# Fitting a nanobody to ribonuclease VapC

The target, ribonuclease VapC: MSVAYVDANVFVYAFLKTKRALQPHEVKIKDAAKKIVTRINEGEKVVTSVVHFSEICNILDDYLPIEEALLIERGLLFRENILICDVSKDDYLKAVSVAEDQSVGINDALAYVLMKKRAIQKVYSFDKDFDAFADIRRTIE

The starting nanobody: QVQLVESGGGLVQPGRSLRLSCAASGYTRSLYYAAWYRQAPGKQRELVASIIEDVWTNYADSVKGRFTISRDNGKNTVYLQMNSLKPEDTAVYYCNVGRRSYWGQGTQVTVSS

Backbone model:
């Protein structure tokens, strides 16, 4: 039973409202994100971090009425099947080395560092930068 | 103008099921947020269940595992499936959309031997 790491963009794409009509490729992204979130809502165990949680909050707070954003964010915090890992400076020291080696952003590298700490091989993410890591599998399914 | 019409309430014996419906008219887009609340005599109105973007559900502890909120995207209709009903579920049930902006008139649910 493998556990997946979940990137912030999965929740963002699932919950973000837009005022304009979505392009067909954007509809496909939102539908894929909603399918992942549906499984998490139904009890699929996933891992993320306080850093990725903070990214979710910053984006949702900007784009949704605050009461709706807080309902989602509270739900992320209190679901037993969602593990939100603490992050230390030492984690980031490792992440900066990884980011330099792979030419990816530091927070993608942080996700990788946390995945390695917990023996996680699968990440739900729409960010293709995770494809730089040969020992993990990125999926949008 | 948005109007909400609840239906499906009634008198039932303990252990039975009911399905509540809430039809939202005057809405031209998908509902983003919907919820069911209930109010028993002499008590404050309490959240029973909510659904966000069709994927994110929350339930009061007293109804988890027995009640299921859902919606029909094509009809702007919100449902509450209530299984294994108990006398303490007796209340007027209210539909809510738009983060407490729009409320229905309520439907009575009575669970009694």
């Amino acid at each position: 039973m493998s556990v997946a790491y979940v990137d912030a963009n999965v929740f963002v794409y699932a919950f973000l409202k837009t005022k304009r009509a979505l392009q067909p490729h954007e509809v496909k992204i939102k539908d894929a994100a909603k399918k992942i979130v549906t499984r998490i809502n139904e009890g699929e165990k996933v891992v993320t971090s306080v850093v990725h949680f903070s990214e979710i909050c910053n984006i949702l707070d900007d784009y949704l009425p605050i009461e709706e954003a807080l309902l989602i964010e509270r739900g992320l915090l209190f679901r037993e099947n969602i593990l939100i890992c603490d992050v230390s400076k030492d984690d980031y020291l490792k992440a900066v080395s990884v980011a330099e080696d792979q030419s990816v952003g530091i927070n993608d590298a942080l996700a990788y560092v946390l995945m390695k700490k917990r023996a996680i091989q699968k990440v739900y993410s729409f960010d293709k930068d995770f494809d730089a890591f040969a020992d993990i599998r990125r999926t949008i399914e | 103008q948005v109007q909400l019409v609840e239906s499906g309430g009634g008198l039932v014996q303990p252990g039975r099921s009911l399905r509540l419906s809430c039809a939202a008219s005057g809405y031209t887009r998908s509902l983003y947020y919907a919820a069911w609340y209930r109010q028993a005599p002499g008590k404050q109105r309490e959240l029973v269940a909510s659904i966000i973007e069709d994927v994110w559900t929350n339930y009061a502890d007293s109804v988890k595992g027995r009640f299921t909120i859902s919606r029909d995207n094509g009809k702007n209709t919100v449902y509450l499936q209530m299984n294994s009903l108990k006398p303490e579920d007796t209340a007027v049930y209210y539909c809510n959309v738009g983060r407490r902006s729009y409320w229905g008139q309520g439907t009575q649910v009575t669970v009694s031997s």

The site is largely helical. Target Phe15, Val37, Leu71, Ile72 and Leu76 offer hydrophobic surface, accompanied by polar Asn41 and charged Lys30, Lys34, Glu67, Glu68 and Arg79. The binder meets it with Tyr32 and Tyr33 from its CDR1 loop, the stretch from Ile52 to Thr57 in CDR2, and Arg99 from CDR3. Numbering is sequential along each chain and follows no antibody scheme.

None of these binders was made or tested; structures and outcomes alike are computed. Each step applies substitutions to the baseline, the best design so far.

## Step 1: p.Asn58Glu

Problem: If the p.Asn58Glu variant were made, would it lose grip on the target?

Solution: No, its predicted grip stays about the same. In CDR2, Asn58 only grazes target Arg79, whereas glutamate forms a salt bridge with it. Binder Trp56 meanwhile loses contact with target Phe11 and Ile72, possibly offsetting the gain. The baseline stands.

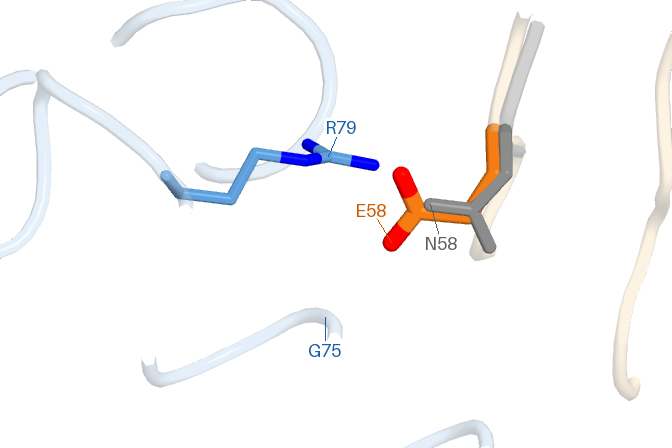
The p.Asn58Glu substitution, with the old side chain gray, the new one orange, and target Gly75 and Arg79 blue. Each close-up shows one of several predicted models, with close polar atoms joined by dashes; only those that persist from model to model count as bonds in the text.

## Step 2: p.Arg99Val

Problem: What does p.Arg99Val do to the interaction?

Solution: It tightens the modelled interaction and joins the baseline. This CDR3 position trades a salt bridge to target Glu67 for packing against Glu67, Glu68 and Leu71, although binder Ile52 loses touch with that leucine. Exposed salt bridges compete with water, so nonpolar packing may be worth more here.

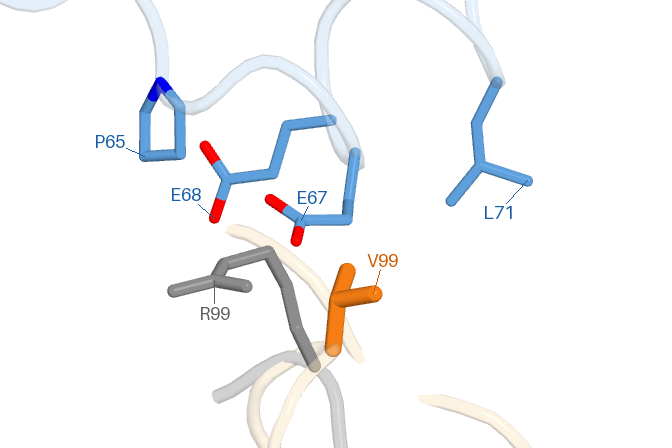
The p.Arg99Val substitution beside target Glu67, Glu68 and Leu71.

## Step 3: p.Val55Ile

Problem: Would p.Val55Ile count as affinity-maturing?

Solution: No, predicted affinity stays flat, and the baseline is unchanged. The longer CDR2 side chain keeps valine's contacts with target Lys34, Val37 and Asn41 and also reaches Ala14 and Phe15. Binder Glu53 gains a salt bridge to target Lys34. Why these additions bring no benefit is unclear.

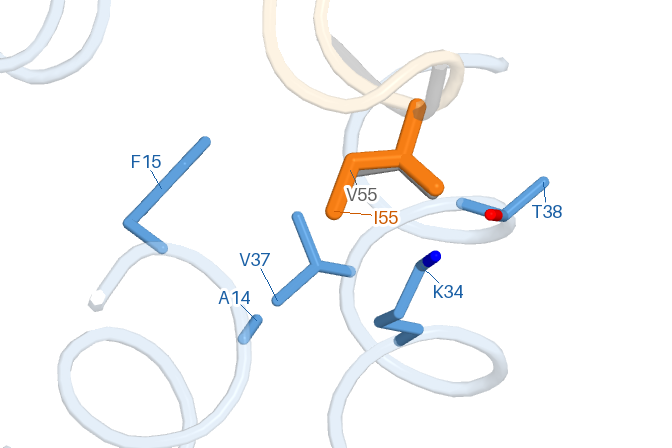
The p.Val55Ile substitution among target Ala14, Phe15, Lys34 and Val37.

## Step 4: p.Thr57Leu and p.Val99Leu

Problem: Is the variant with p.Thr57Leu and p.Val99Leu a stronger binder?

Solution: No, it is predicted to be weaker and is dropped. In CDR2, Leu57 keeps its backbone hydrogen bonds but lacks threonine's hydroxyl, which bonds to target Asn41. Binder Val55 also loses its bond to that asparagine. In CDR3, Leu99 gives up target Leu71, which binder Ile52 regains. Either substitution could be responsible.

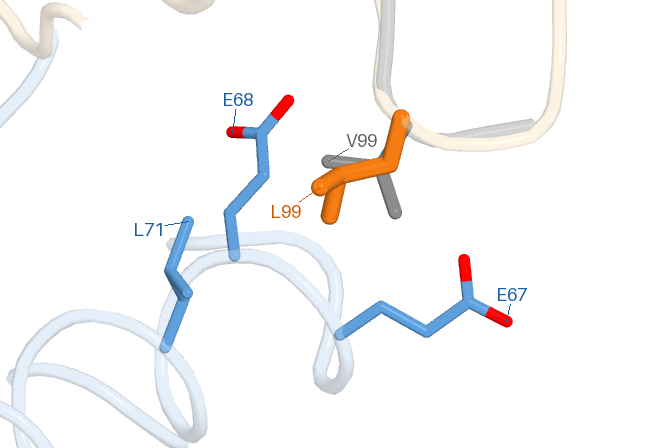
The p.Val99Leu substitution beside target Glu67, Glu68 and Leu71.

## Step 5: p.Glu53Pro and p.Asp54Gly

Problem: For binding, is p.Glu53Pro with p.Asp54Gly an upgrade or a downgrade?

Solution: A large predicted downgrade, so the baseline stays. The pair removes CDR2's salt bridges from Glu53 to target Lys30 and from Asp54 to target Lys34, and the variant cannot be placed reliably. Proline restricts a backbone while glycine frees it, so altered loop shape may contribute.

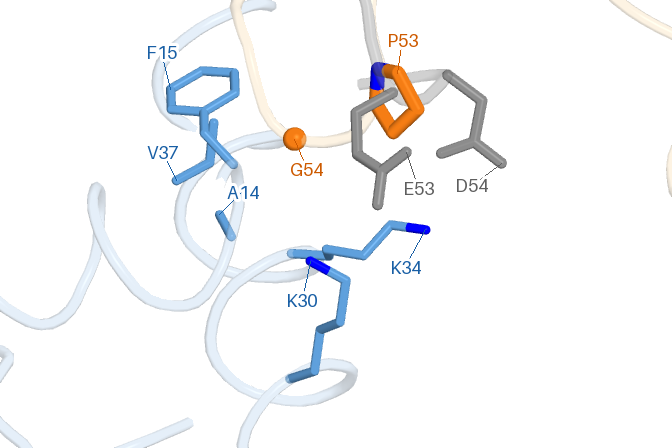
The p.Glu53Pro and p.Asp54Gly variant laid onto the earlier pose, near target Lys30 and Lys34.

## Step 6: p.Ile52Tyr

Problem: Would a p.Ile52Tyr variant lose grip on the target?

Solution: Yes, its predicted grip loosens sharply, and it is discarded. Tyrosine keeps this CDR2 position's packing against target Phe15 and Ile72 and adds a hydrogen bond to Glu68. However, binder Tyr32 loses its hydrogen bond to target Phe15 and its contact with Glu68. The bulky ring seems to displace a useful neighbor.

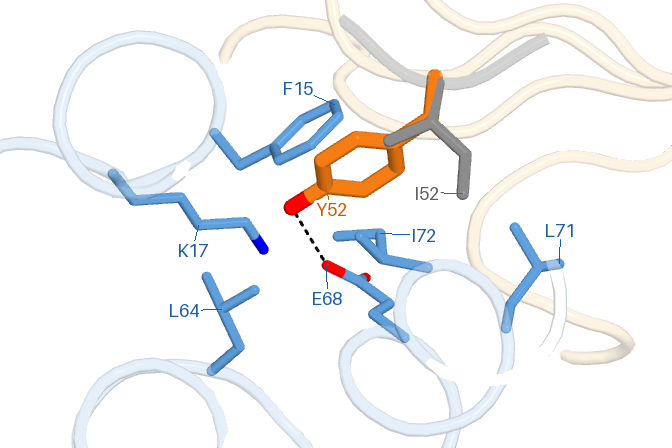
The p.Ile52Tyr substitution among target Phe15, Glu68 and Ile72.

## Step 7: p.Asp54Ser

Problem: How does p.Asp54Ser affect the interaction?

Solution: The computed interaction holds, and the baseline keeps aspartate. Serine gives up the salt bridge to target Lys34 and finds no lasting partner, suggesting that this CDR2 charge is dispensable.

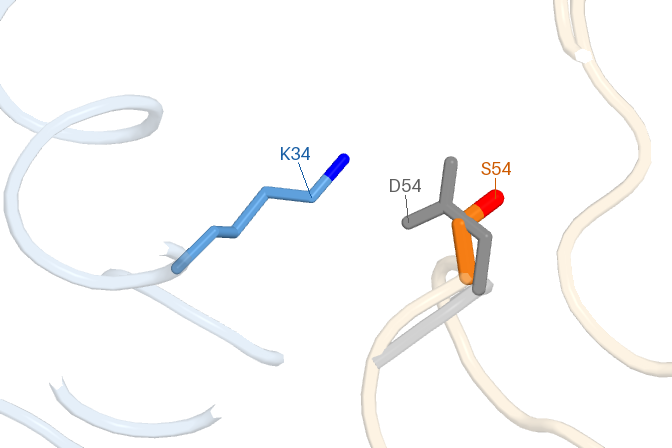
The p.Asp54Ser substitution near target Lys34.

## Step 8: p.Val99Tyr

Problem: Would p.Val99Tyr mature affinity?

Solution: No, expected affinity stays level, so valine remains. Tyrosine touches the same target residues, Glu67, Glu68 and Leu71, while binder Asp54 loses its salt bridge. This CDR3 position apparently has room for a ring but gains nothing from it.

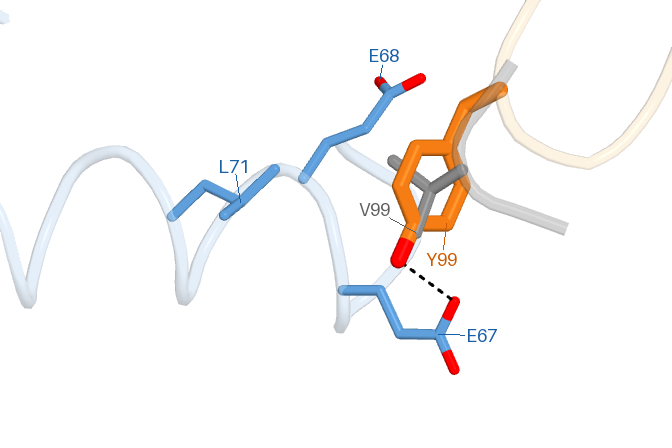
The p.Val99Tyr substitution beside target Glu67, Glu68 and Leu71.

## Step 9: p.Val55Asn

Problem: Is the p.Val55Asn variant a stronger binder?

Solution: No, it is modelled as weaker and is set aside. Valine's packing against target Lys34 and Val37 gives way to hydrogen bonds with Thr38 and the Lys34 backbone. A polar amide must shed water to make these bonds, which probably leaves too little benefit to replace the hydrophobic contact.

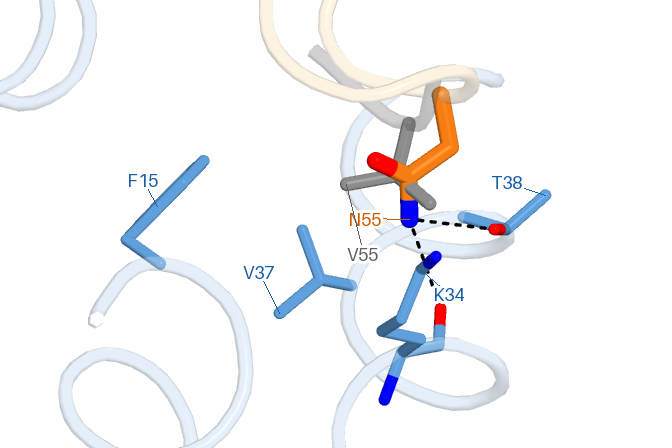
The p.Val55Asn substitution among target Lys34, Val37 and Thr38.

## Step 10: p.Ile52Tyr and p.Trp56Val

Problem: Is combining p.Ile52Tyr and p.Trp56Val an upgrade or a downgrade for binding?

Solution: A steep predicted downgrade, and neither is kept. In the baseline's CDR2, Ile52 touches target Phe15 and Ile72, while Trp56 spans Phe11, Phe15, Val37, Asn41, Gly75, Leu76 and Arg79. The variant has no dependable bound arrangement. Valine is probably too small, but p.Ile52Tyr is damaging alone, so the blame cannot be divided.

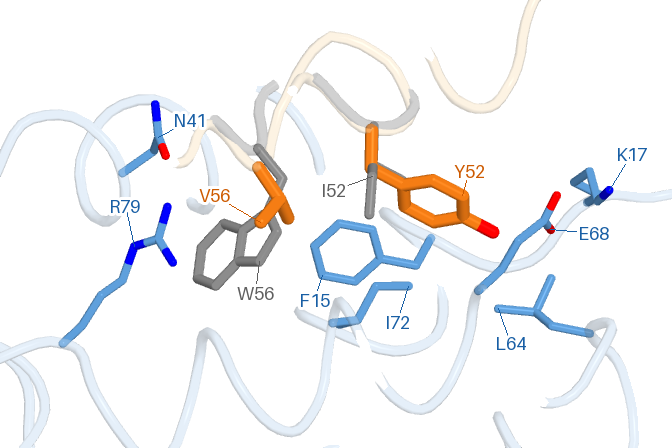
The p.Ile52Tyr and p.Trp56Val variant laid onto the earlier pose, near target Phe15, Asn41, Ile72 and Arg79.

## Step 11: p.Trp56Phe

Problem: If the p.Trp56Phe variant were made, would it lose grip?

Solution: Yes, its computed grip loosens greatly, so tryptophan stays. No convincing complex emerges. Phenylalanine is still aromatic, but its single ring likely cannot cover the target surface from Phe15 and Val37 across to Leu76 and Arg79.

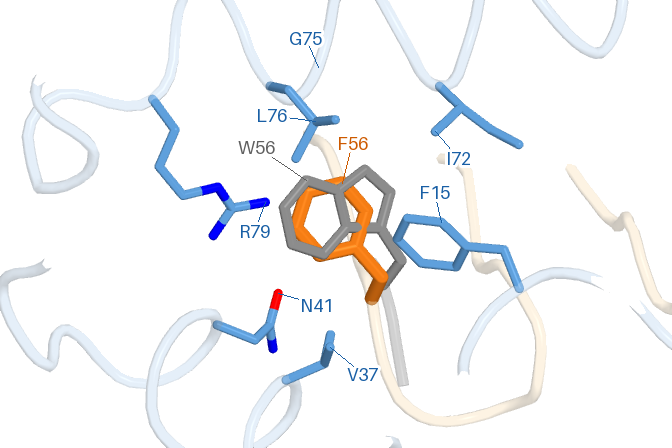
The p.Trp56Phe substitution among target Phe15, Val37, Leu76 and Arg79.

## Step 12: p.Tyr32Ser

Problem: What does p.Tyr32Ser do to the interaction?

Solution: It loosens the predicted interaction and is not kept. In CDR1, Tyr32 hydrogen-bonds to the backbone of target Phe15 and rests against Lys17, Leu64 and Glu68. Serine, apparently too short, merely brushes Lys17. New contacts from binder Leu31 to target Glu68 and Ile72 do not make up the difference.

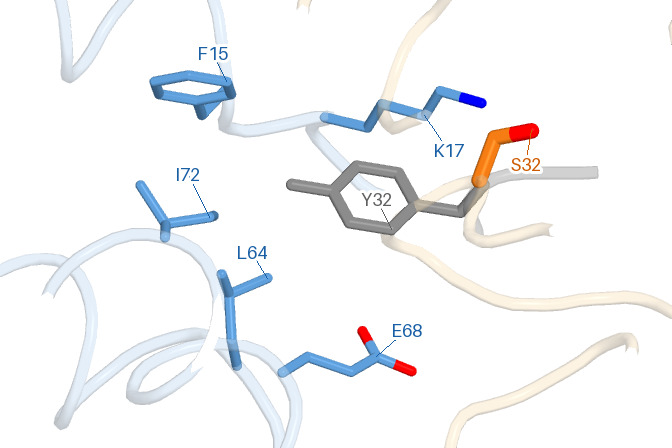
The p.Tyr32Ser substitution among target Phe15, Lys17, Leu64 and Glu68.

## Step 13: p.Tyr32Phe and p.Thr57Ile

Problem: Would p.Tyr32Phe with p.Thr57Ile count as affinity-maturing?

Solution: No, the pair severely erodes predicted affinity, and the baseline stands. Each removes a hydroxyl. Binder Phe32 keeps its packing but loses the bond to target Phe15; binder Ile57 loses the side-chain bond to target Asn41. The backbone bond from binder Val55 also disappears. These polar links appear important together, though their separate shares are unknown.

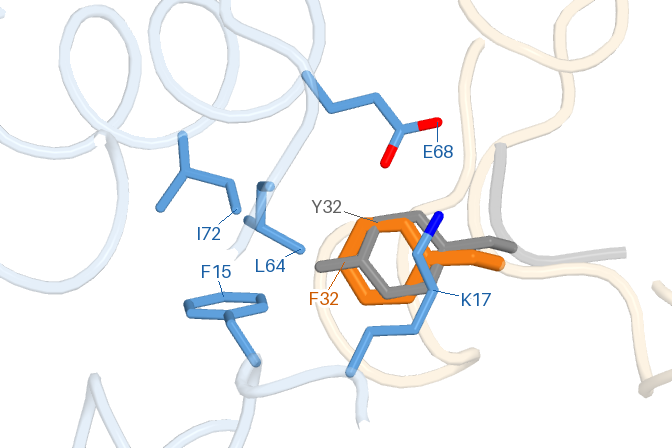
The p.Tyr32Phe substitution among target Phe15, Lys17, Leu64 and Glu68.

## Step 14: p.Asn58Glu

Problem: Does p.Asn58Glu make the current baseline a stronger binder?

Solution: Yes, it is predicted to be stronger and is carried forward. Asn58 has no stable partner here, while glutamate pairs with target Arg79; binder Trp56 again loses target Phe11. The same salt bridge brings no gain in step 1, before p.Arg99Val. Background may matter, but the contacts do not clearly explain how.

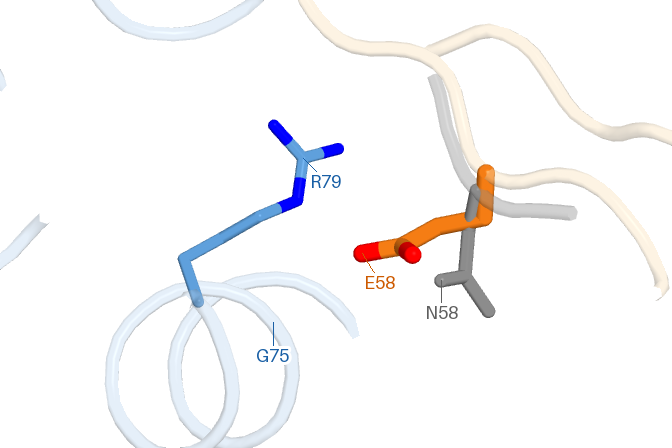
The p.Asn58Glu substitution beside target Gly75 and Arg79.

## Step 15: p.Asp54Gly and p.Val55Ile

Problem: For binding, is p.Asp54Gly with p.Val55Ile an upgrade or a downgrade?

Solution: A predicted upgrade, and both enter the baseline. Gly54 surrenders the salt bridge to target Lys34, and Ile55 keeps valine's contacts. Binder Glu53 now packs against that lysine, while the binder's framework Arg71 sits near it, a potentially repulsive pairing. Since p.Val55Ile alone is neutral on an earlier baseline, glycine may help the loop settle, but neither substitution can claim the credit.

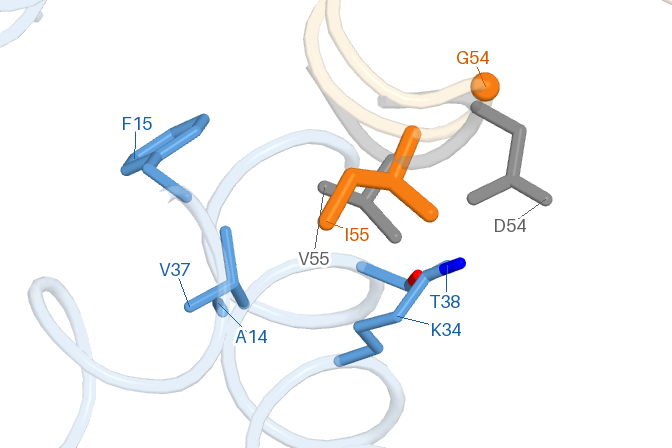
The p.Asp54Gly and p.Val55Ile substitutions near target Phe15, Lys34 and Val37.

## Step 16: p.Val99Ile

Problem: Would a p.Val99Ile variant lose grip on the target?

Solution: No, its modelled grip is about the same, and valine stays. Isoleucine keeps target Glu67 and Leu71 and adds Glu68, which valine no longer touches in this baseline. Extra bulk again seems to offer little.

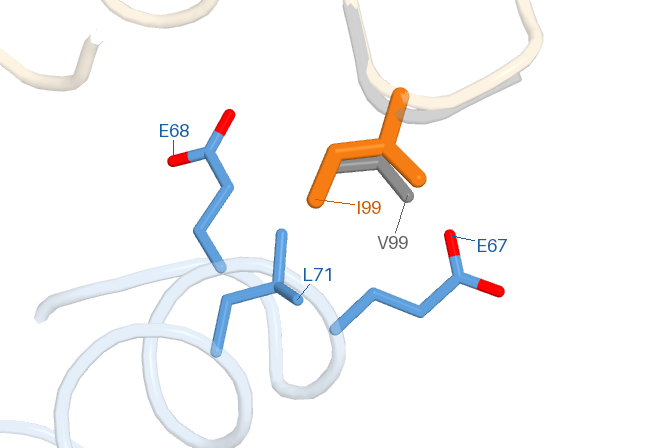
The p.Val99Ile substitution beside target Glu67, Glu68 and Leu71.

## Step 17: p.Trp56Asn

Problem: How does p.Trp56Asn affect the interaction?

Solution: It drastically loosens the predicted interaction and is rejected. The variant finds no trustworthy position on the target. A small polar amide presumably cannot replace tryptophan's broad packing against target Phe15, Val37 and Leu76.

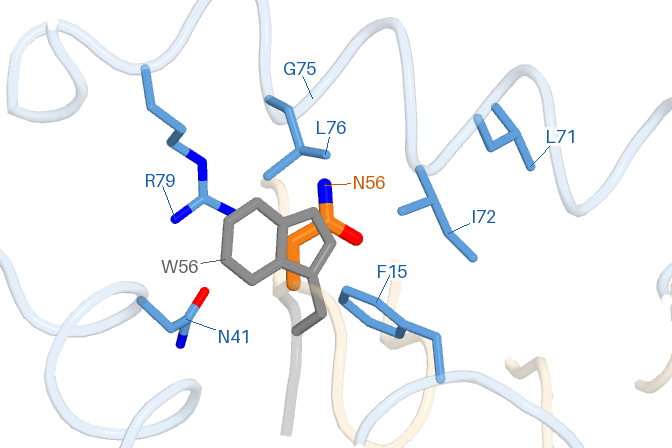
The p.Trp56Asn variant laid onto the earlier pose, near target Phe15, Asn41, Leu76 and Arg79.

## What VapC wants from a binder

The best design carries p.Asp54Gly, p.Val55Ile, p.Asn58Glu and p.Arg99Val. It is predicted to bind far better than the start, with a confidently modelled interface.

Its sequence: QVQLVESGGGLVQPGRSLRLSCAASGYTRSLYYAAWYRQAPGKQRELVASIIEGIWTEYADSVKGRFTISRDNGKNTVYLQMNSLKPEDTAVYYCNVGVRSYWGQGTQVTVSS

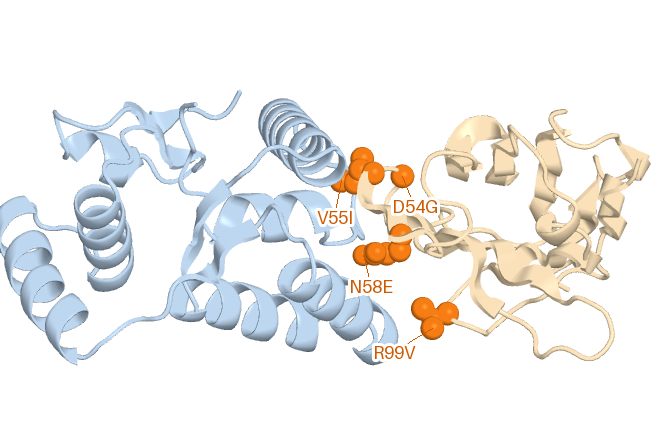
The final complex, with the target pale blue, the binder pale orange, and side chains that differ from the start as orange spheres.

The predictions favor an interface built around binder Trp56, which covers the target from Phe15 to Arg79, and binder Tyr32, which combines ring packing with a hydrogen bond to the target's backbone. They also favor branched hydrophobic side chains at binder positions 52 and 55. Binder Thr57 looks worth keeping for its bond to target Asn41, though it is only ever changed alongside another residue.

Around this core, the predictions prefer valine to arginine at binder position 99, with isoleucine and tyrosine doing about as well as valine. Glutamate at 58 can help opposite target Arg79, and position 54 needs no charge. They argue against shrinking binder Trp56 or Tyr32, putting tyrosine at 52 or asparagine at 55, and replacing both acids at 53 and 54 with proline and glycine.